Biochemist: The target is a polymerase nucleotidyl transferase domain-containing protein from Chlorobaculum: MNIEDHLDKLNEACKRFNIRRLYLVGSFASGKNTEKSDVDFLVSFNDLSTDGIADRYFGFLDFLKEELHEDVDLIEESAIKNPFFRNSINRNRKLIYG

The starting antibody Fv, numbered sequentially along each chain, is: VH: DVQLVESGGGLVQPGGSLRLSCTVSGISISDELMTWVRQAPGKGLEYIGYIVGSGRTGYADSVKGRFTISKDTSKNTVYLQMNSLRAEDTAVYYCARYELPNRPFDLWGQGTLVTVSS VL: DIQMTQSPSTLSASVGDRVTITCQSSQNIFGSNALSWYQQKPGKAPKLLIYWAIVLQSGVPSRFSGSGSGTEFTLTISSLQPDDFATYYCAGGRFSALWTFGQGTKLEIK

Folding the sequences together gives this model.
């Protein structure tokens, strides 16, 4: 899977799901991915208190899995309170939308 | 006070069907992520699946194709329709809420027992 | 497919002891926010103790703590109380709310 082939649809979906920012993270962002690698994303939403946050999160996750035909891990940015995880995720992130 | 109450458990034969209900009070389920989790006697917890506000669902492989989660927001109730039941489906069935973005299973019901036996 | 493996399966301890329970995932739980810990007493529903690997749920005593990231996570009880004898589960996942629980650790009075 090559993320550049999907950018137009990714950007369209980010608008549809009212996403503030989307980053590619993990091995796909660093270029160290293998056939067994998950595609990892970091997402933030424009308004976490409205519009059925569960629907937006899982709807976007379903879109990603269908579009990319890969195992996807979708991490919501406001939930990053673990400093070890925060440092890891910030190291090699690639902006996709926002 | 928020309460989740499961009902509809009982004895059923292999190959049979049963519908469980989870009635919620104290909060609206309209925008909540609601889940089902089961526990076979003397065993650990097994995740079954979820339903979100739009009606989207997802299922563990062990039940996919046999179980269906639905809801009726006017009754503030989540359902688990179980078809083609097998002996290994014998368990206490819990409903639980996943509080997004990241507090999984922060509210649980007390469970309802389903026994699948000849 | 994530597998969660807890150790030990059974732990005997006395009131006042410091105990540690380990949970390992078969894949990196990149978010750490997908790792949580639960306490269950016989005949009762599980109770959330810790979410995001390290954050205490409201109303949980401060003697409970969580740590870890990646593939290895730990629940620690700093000074065991009589109310803490129970079974403990970790839970983790990476997709579509398809969570996996560890097999459980039974904490028994010595």
């Amino acid at each position: 899977m090559n993320i550049e082939d999907h950018l137009d649809k990714l950007n369209e979906a980010c608008k549809r799901f009212n996403i503030r920012r989307l980053y590619l993270v993990g091995s796909f962002a660093s270029g160290k991915n293998t056939e067994k690698s998950d595609v990892d994303f970091l997402v933030s939403f424009n308004d976490l208190s409205t519009d059925g946050i569960a629907d937006r999160y899982f709807g976007f996750l379903d879109f990603l899995k269908e579009e990319l035909h890969e195992d996807v891990d979708l991490i919501e940015e406001s939930a990053i309170k673990n400093p070890f995880f925060r440092n890891s995720i910030n190291r090699n992130r690639k902006l996709i939308y926002g | 006070d928020v309460q989740l109450v499961e009902s509809g458990g009982g004895l059923v034969q292999p190959g049979g069907s049963l519908r469980l209900s989870c009635t919620v009070s104290g909060i609206s389920i309209s925008d909540e992520l609601m889940t089902w989790v089961r526990q076979a006697p003397g065993k650990g917890l097994e995740y079954i699946g979820y339903i979100v506000g739009s009606g989207r669902t997802g299922y563990a492989d062990s039940v996919k194709g046999r179980f269906t989660i639905s809801k009726d927001t006017s009754k503030n109730t989540v359902y688990l329709q179980m078809n083609s039941l097998r002996a290994e489906d014998t368990a206490v069935y819990y409903c639980a809420r996943y509080e997004l973005p990241n507090r999984p299973f922060d509210l649980w019901g007390q469970g309802t027992l389903v026994t699948v036996s000849s | 497919d994530i597998q969660m493996t807890q150790s030990p399966s059974t732990l005997s301890a006395s009131v006042g002891d410091r105990v540690t329970i380990t949970c390992q995932s078969s894949q990196n739980i990149f978010g750490s926010n997908a790792l949580s810990w639960y306490q269950q007493k016989p005949g009762k529903a599980p109770k959330l103790l810790i979410y995001w690997a390290i954050v205490l749920q409201s109303g949980v005593p401060s003697r409970f703590s969580g740590s870890g990231s990646g593939t290895e996570f730990t629940l620690t009880i700093s000074s065991l109380q009589p109310d803490d004898f129970a079974t403990y589960y970790c839970a983790g996942g990476r997709f579509s709310a398809l969570w996996t629980f560890g097999q459980g650790t039974k904490l028994e009075i010595k």

Structural biologist: All structures and outcomes here are computed, and none has been checked by experiment.

Biochemist: What does light S96->G do in CDR-L3?

Structural biologist: Predicted affinity is about the same. Glycine removes a hydroxyl and frees the backbone, but neither version has a reliable placement on the target. The starting design remains the template.

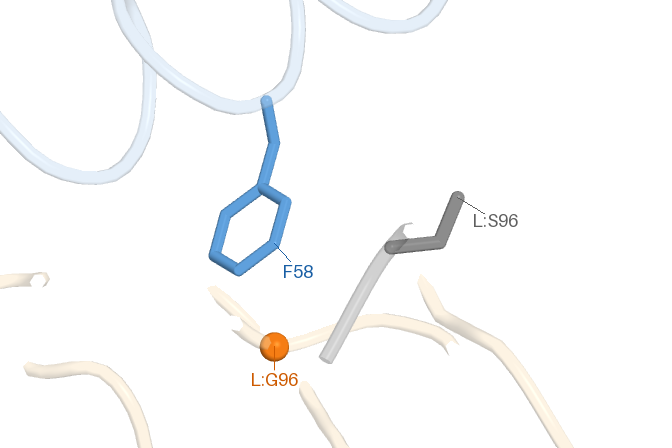
Light S96->G near target F58, with the old binder overlaid on the new pose (old side chain gray, new orange, target residues blue). The close-ups each come from a single predicted structure, whose polar contacts are dashed; the text counts only contacts that most of the models share.

Biochemist: And heavy L33->E, in CDR-H1?

Structural biologist: The calculation disfavors it, so leucine stays. A hydrophobic side chain becomes acidic, but with both poses uncertain, no contact explains the result.

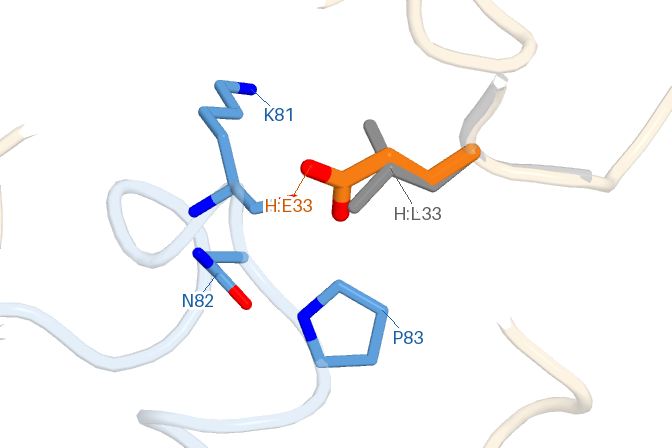
Heavy L33->E near target K81, N82 and P83, with the old binder overlaid on the new pose.

Biochemist: What about heavy L100->N in CDR-H3 with light R94->N in CDR-L3?

Structural biologist: Predicted affinity is lower, and neither is kept. The pair gives up a hydrophobic side chain and a positive charge. The placement is still unreliable, and either mutation could be responsible.

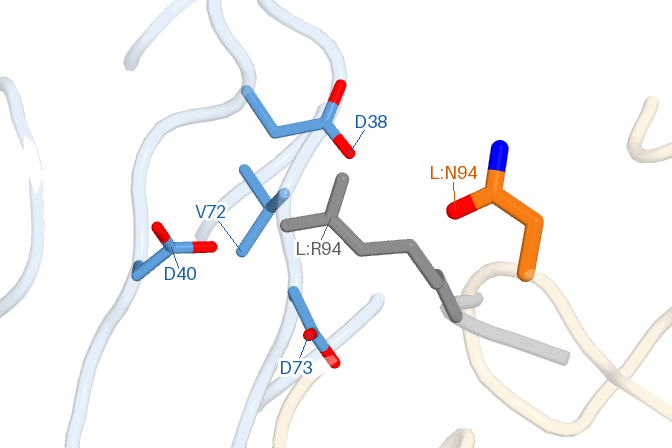
Light R94->N with target D38, D40, V72 and D73.

Biochemist: How does light F95->S in CDR-L3 fare?

Structural biologist: It is predicted to stabilize the complex, and this design becomes the template. A credible pose now appears. The serine hydrogen-bonds to target Y57, D73 and the backbone of L74, and rests against target L61, while its own backbone also bonds to D73. A small polar residue probably fits where the ring would be too bulky and unable to supply those side-chain bonds.

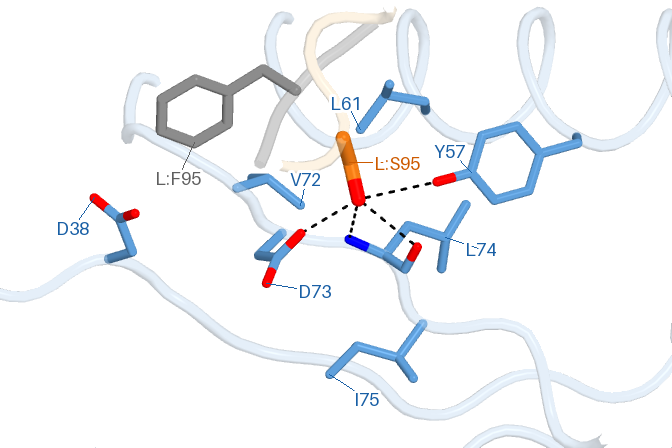
Light F95->S among target Y57, L61, D73 and L74.

Biochemist: Does light S96->G behave differently on this template?

Structural biologist: Again, predicted affinity hardly moves. Serine only grazes target L61 and K65, and glycine grazes target Y57, F58 and L61, so little seems to depend on either. Heavy P101 also loses contact with target S78. The template stands.

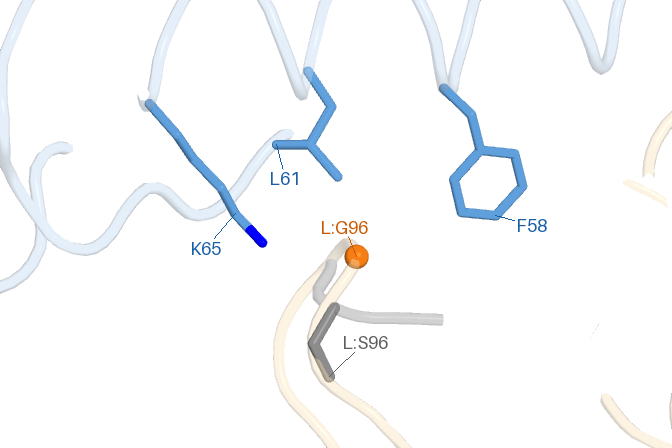
Light S96->G with target F58, L61 and K65.

Biochemist: What happens with heavy S54->V in CDR-H2?

Structural biologist: Predicted affinity is much higher, and valine joins the template. It keeps serine's backbone hydrogen bond and packing with target D55 but loses the side-chain hydrogen bond, so the local contacts don't explain the gain.

Elsewhere, heavy N102 and light Y51 now meet target K81, and light W52 meets target I80. Heavy Y50, V52 and P101 lose their packing against target F58, D55 and E76, respectively. The benefit may come from a shift in how the whole Fv sits.

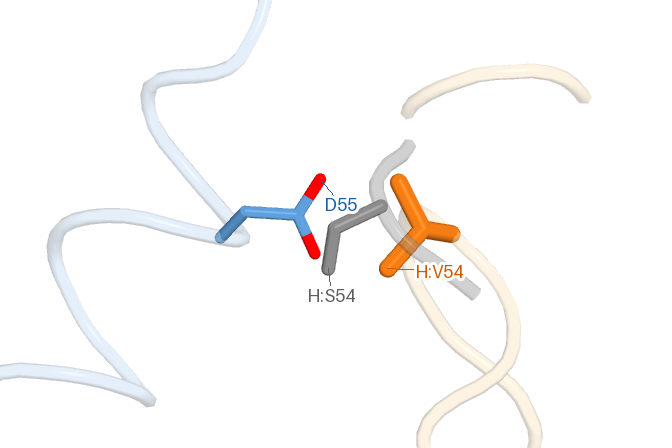
Heavy S54->V beside target D55.

Biochemist: Suppose heavy P101->F in CDR-H3 is paired with light S96->G?

Structural biologist: The calculation favors the pair, and both carry forward. Proline lies against target A79 alone, whereas phenylalanine also reaches target L48, I53, Y57 and E76, a largely hydrophobic patch suited to an aromatic ring. Light position 96 stays marginal, and heavy N102 leaves target A79 and K81. Phenylalanine is the likelier cause, given glycine's earlier neutrality, though neither is tried alone on this template.

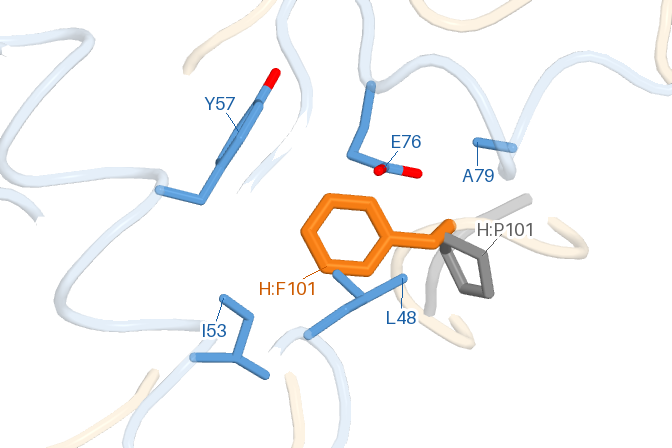
Heavy P101->F with target L48, I53, Y57, E76 and A79.

Biochemist: What of light I54->T with light V55->I, both in CDR-L2?

Structural biologist: Together they are predicted to destabilize the complex, so both are dropped. Light I54 packs against target N82 and F84, while the smaller, polar threonine merely brushes N82. Either residue at light 55 contacts target K81. Light Y51 also loses target K81, and light W52 loses its backbone hydrogen bond to target N82. Reduced hydrophobic contact is a plausible cause, but the mutations aren't separated.

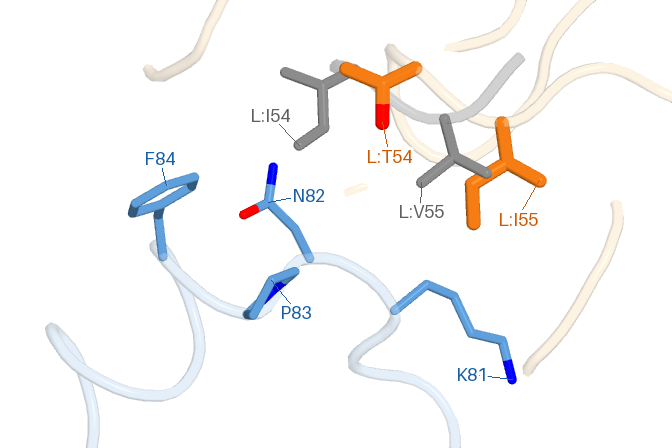
Light I54->T and V55->I with target K81, N82, P83 and F84.

Biochemist: And light G31->Y in CDR-L1?

Structural biologist: The calculation has no clear preference, so glycine stays. Its faint contact with target D73 and I75 gives way to tyrosine packing against target F85, apparently with little net benefit.

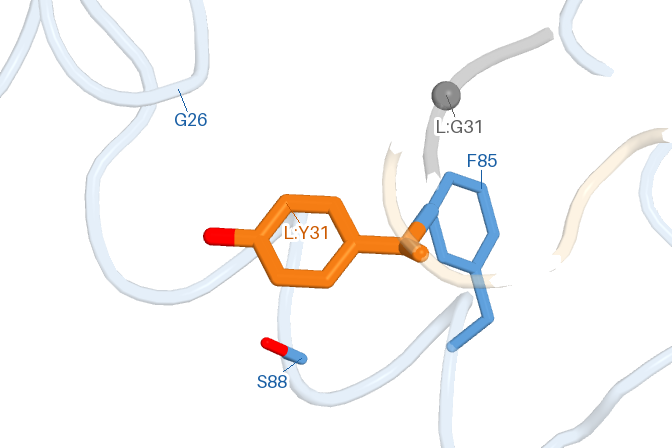
Light G31->Y near target G26, F85 and S88, with the old binder overlaid on the new pose.

Biochemist: How about heavy L33->H?

Structural biologist: Predicted affinity is essentially unchanged, and the template keeps leucine. Leucine sits against target F58, which the more polar histidine scarcely reaches. Light F30 gains contact with target D73, perhaps offsetting that.

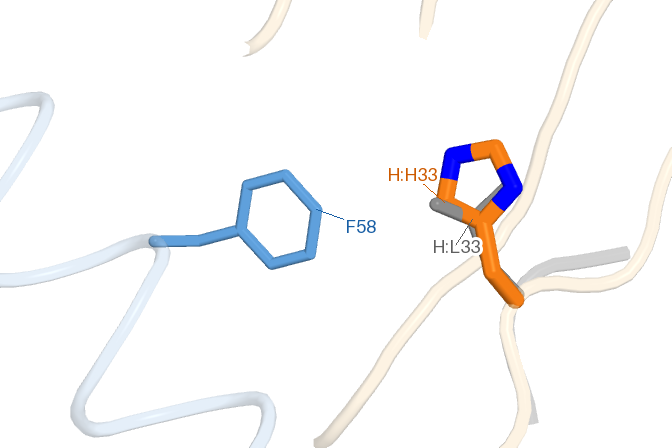
Heavy L33->H beside target F58.

Biochemist: What if heavy L33->I comes with light G31->V?

Structural biologist: That design is neither favored nor disfavored by the calculation, and isn't adopted. Isoleucine preserves leucine's contact with target F58, and valine packs against target I75, which glycine only skims. Once more, added bulk at light 31 brings no evident advantage.

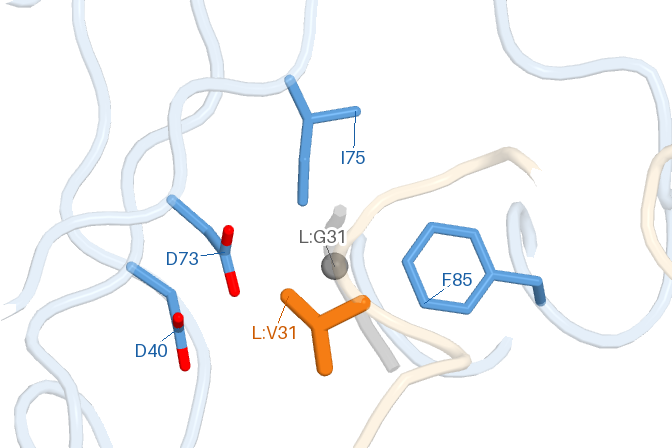
Light G31->V with target D40, D73, I75 and F85.

Biochemist: What comes of heavy P104->K in CDR-H3 plus light W99->T in CDR-L3?

Structural biologist: Predicted affinity is higher, and both enter the template. Neither position steadily contacts the target before or after, so the effect looks indirect. Heavy L100 gains packing against target Y57, and heavy R103 gains a salt bridge to target D73 and a hydrogen bond to the target L74 backbone. Heavy F101 loses its packing with target A79, as does light W52 with target N82. Replacing a rigid proline and a bulky tryptophan may let CDR-H3 resettle, but neither earns the credit alone.

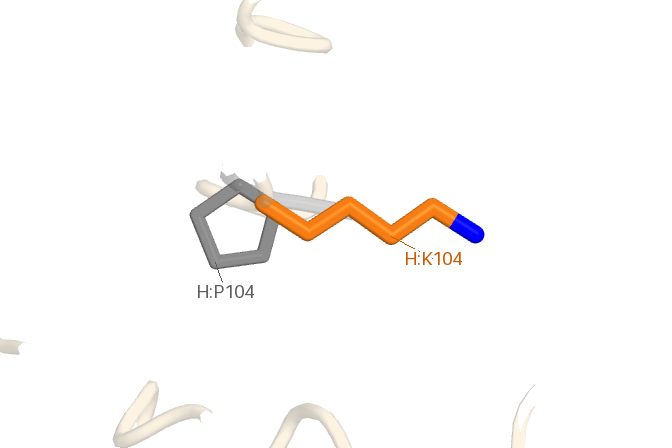
Heavy P104->K, with no target residue close enough to draw.

Biochemist: What does heavy R103->K do in that loop?

Structural biologist: It leaves predicted affinity about level, and arginine stays. Lysine keeps the charge but loses the bonds to target D73 and L74, and only brushes target Y57. Those bonds therefore seem dispensable, which cautions against crediting them with the previous gain.

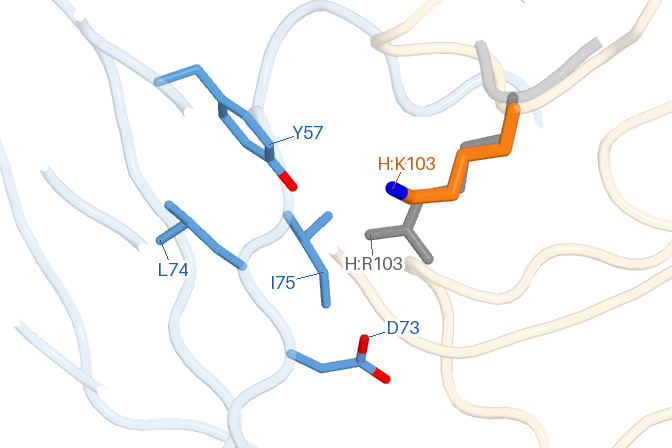
Heavy R103->K with target Y57, D73, L74 and I75.

Biochemist: And heavy Y50->D with heavy G53->S, in CDR-H2?

Structural biologist: The calculation rates this about equal to the template, which stays. Aspartate loses tyrosine's slight contact with target F58, while serine hydrogen-bonds to target D55, which glycine hardly reaches. Heavy R56 gains a salt bridge to D55 too, and heavy D31 and V52 meet target G52 and A54, respectively. However, heavy V54 lets go of target D55, and heavy F101 of target L48. The gains and losses may cancel.

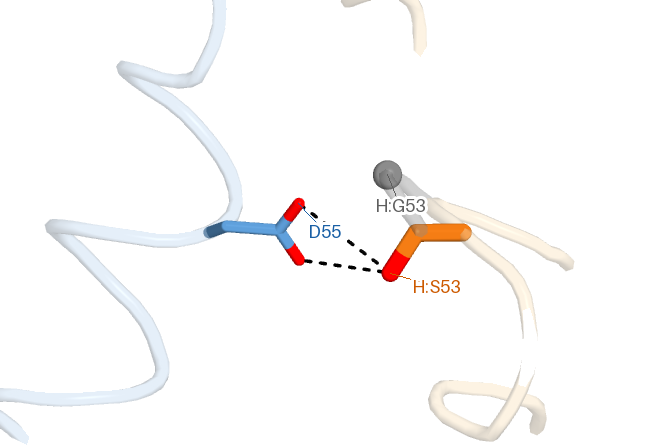
Heavy G53->S beside target D55.

Biochemist: How does light G96->T compare?

Structural biologist: Predicted affinity is much the same, so glycine remains. Threonine packs against target Y57, F58 and L61, where glycine only grazes the latter two. Heavy F101 trades target L48 for F45, and both its backbone and heavy N102 hydrogen-bond to target S78. Heavy R103 loses its bonds to target D73 and L74. The extra packing seems to rearrange the interface without improving it.

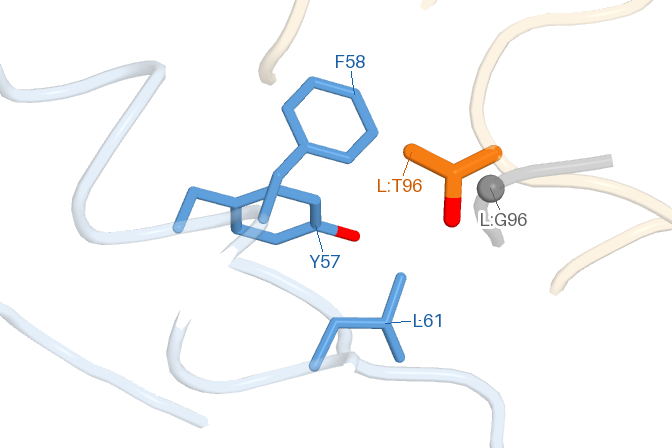
Light G96->T with target Y57, F58 and L61.

Biochemist: Which design is best overall?

Structural biologist: The one carrying heavy S54->V, P101->F and P104->K with light F95->S, S96->G and W99->T. Its predicted affinity is far higher than the starting design's, and its interface is modelled with confidence. Its sequence is: VH: DVQLVESGGGLVQPGGSLRLSCTVSGISISDELMTWVRQAPGKGLEYIGYIVGVGRTGYADSVKGRFTISKDTSKNTVYLQMNSLRAEDTAVYYCARYELFNRKFDLWGQGTLVTVSS VL: DIQMTQSPSTLSASVGDRVTITCQSSQNIFGSNALSWYQQKPGKAPKLLIYWAIVLQSGVPSRFSGSGSGTEFTLTISSLQPDDFATYYCAGGRSGALTTFGQGTKLEIK

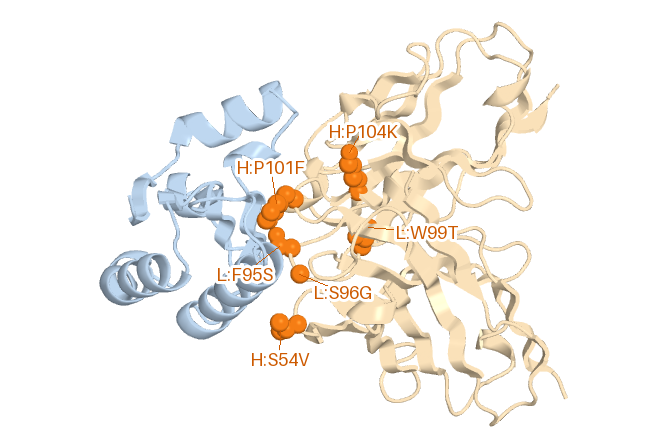
The final complex, with the target pale blue, the binder pale orange and side chains that differ from the start as orange spheres.

Biochemist: So what does this target want from a binder?

Structural biologist: The predictions favor a small hydrogen-bonding side chain at light 95, facing target Y57, D73 and L74, with hydrophobic contacts around it. On the heavy chain, aromatic F101 covers target L48, I53 and Y57, while aliphatic L33, V52 and L100 gather around target F58. On the light chain, aromatic F30 meets target I75, F85 and I89, W52 lies along target A79 to N82, and I54 reaches target F84.

Basic residues complement the target's acids in the model, light R94 pairing with target D38 and heavy R56 with target D62. The calculation also favors valine over serine at heavy 54, and heavy K104 together with light T99, probably for how they seat the loops.

The predictions argue against phenylalanine at light 95 and the light T54 and I55 pair. Glutamate at heavy 33 and paired asparagines at heavy 100 and light 94 are also disfavored, though only judged in uncertain poses. Larger side chains at light 31 or 96 add contacts without raising predicted affinity.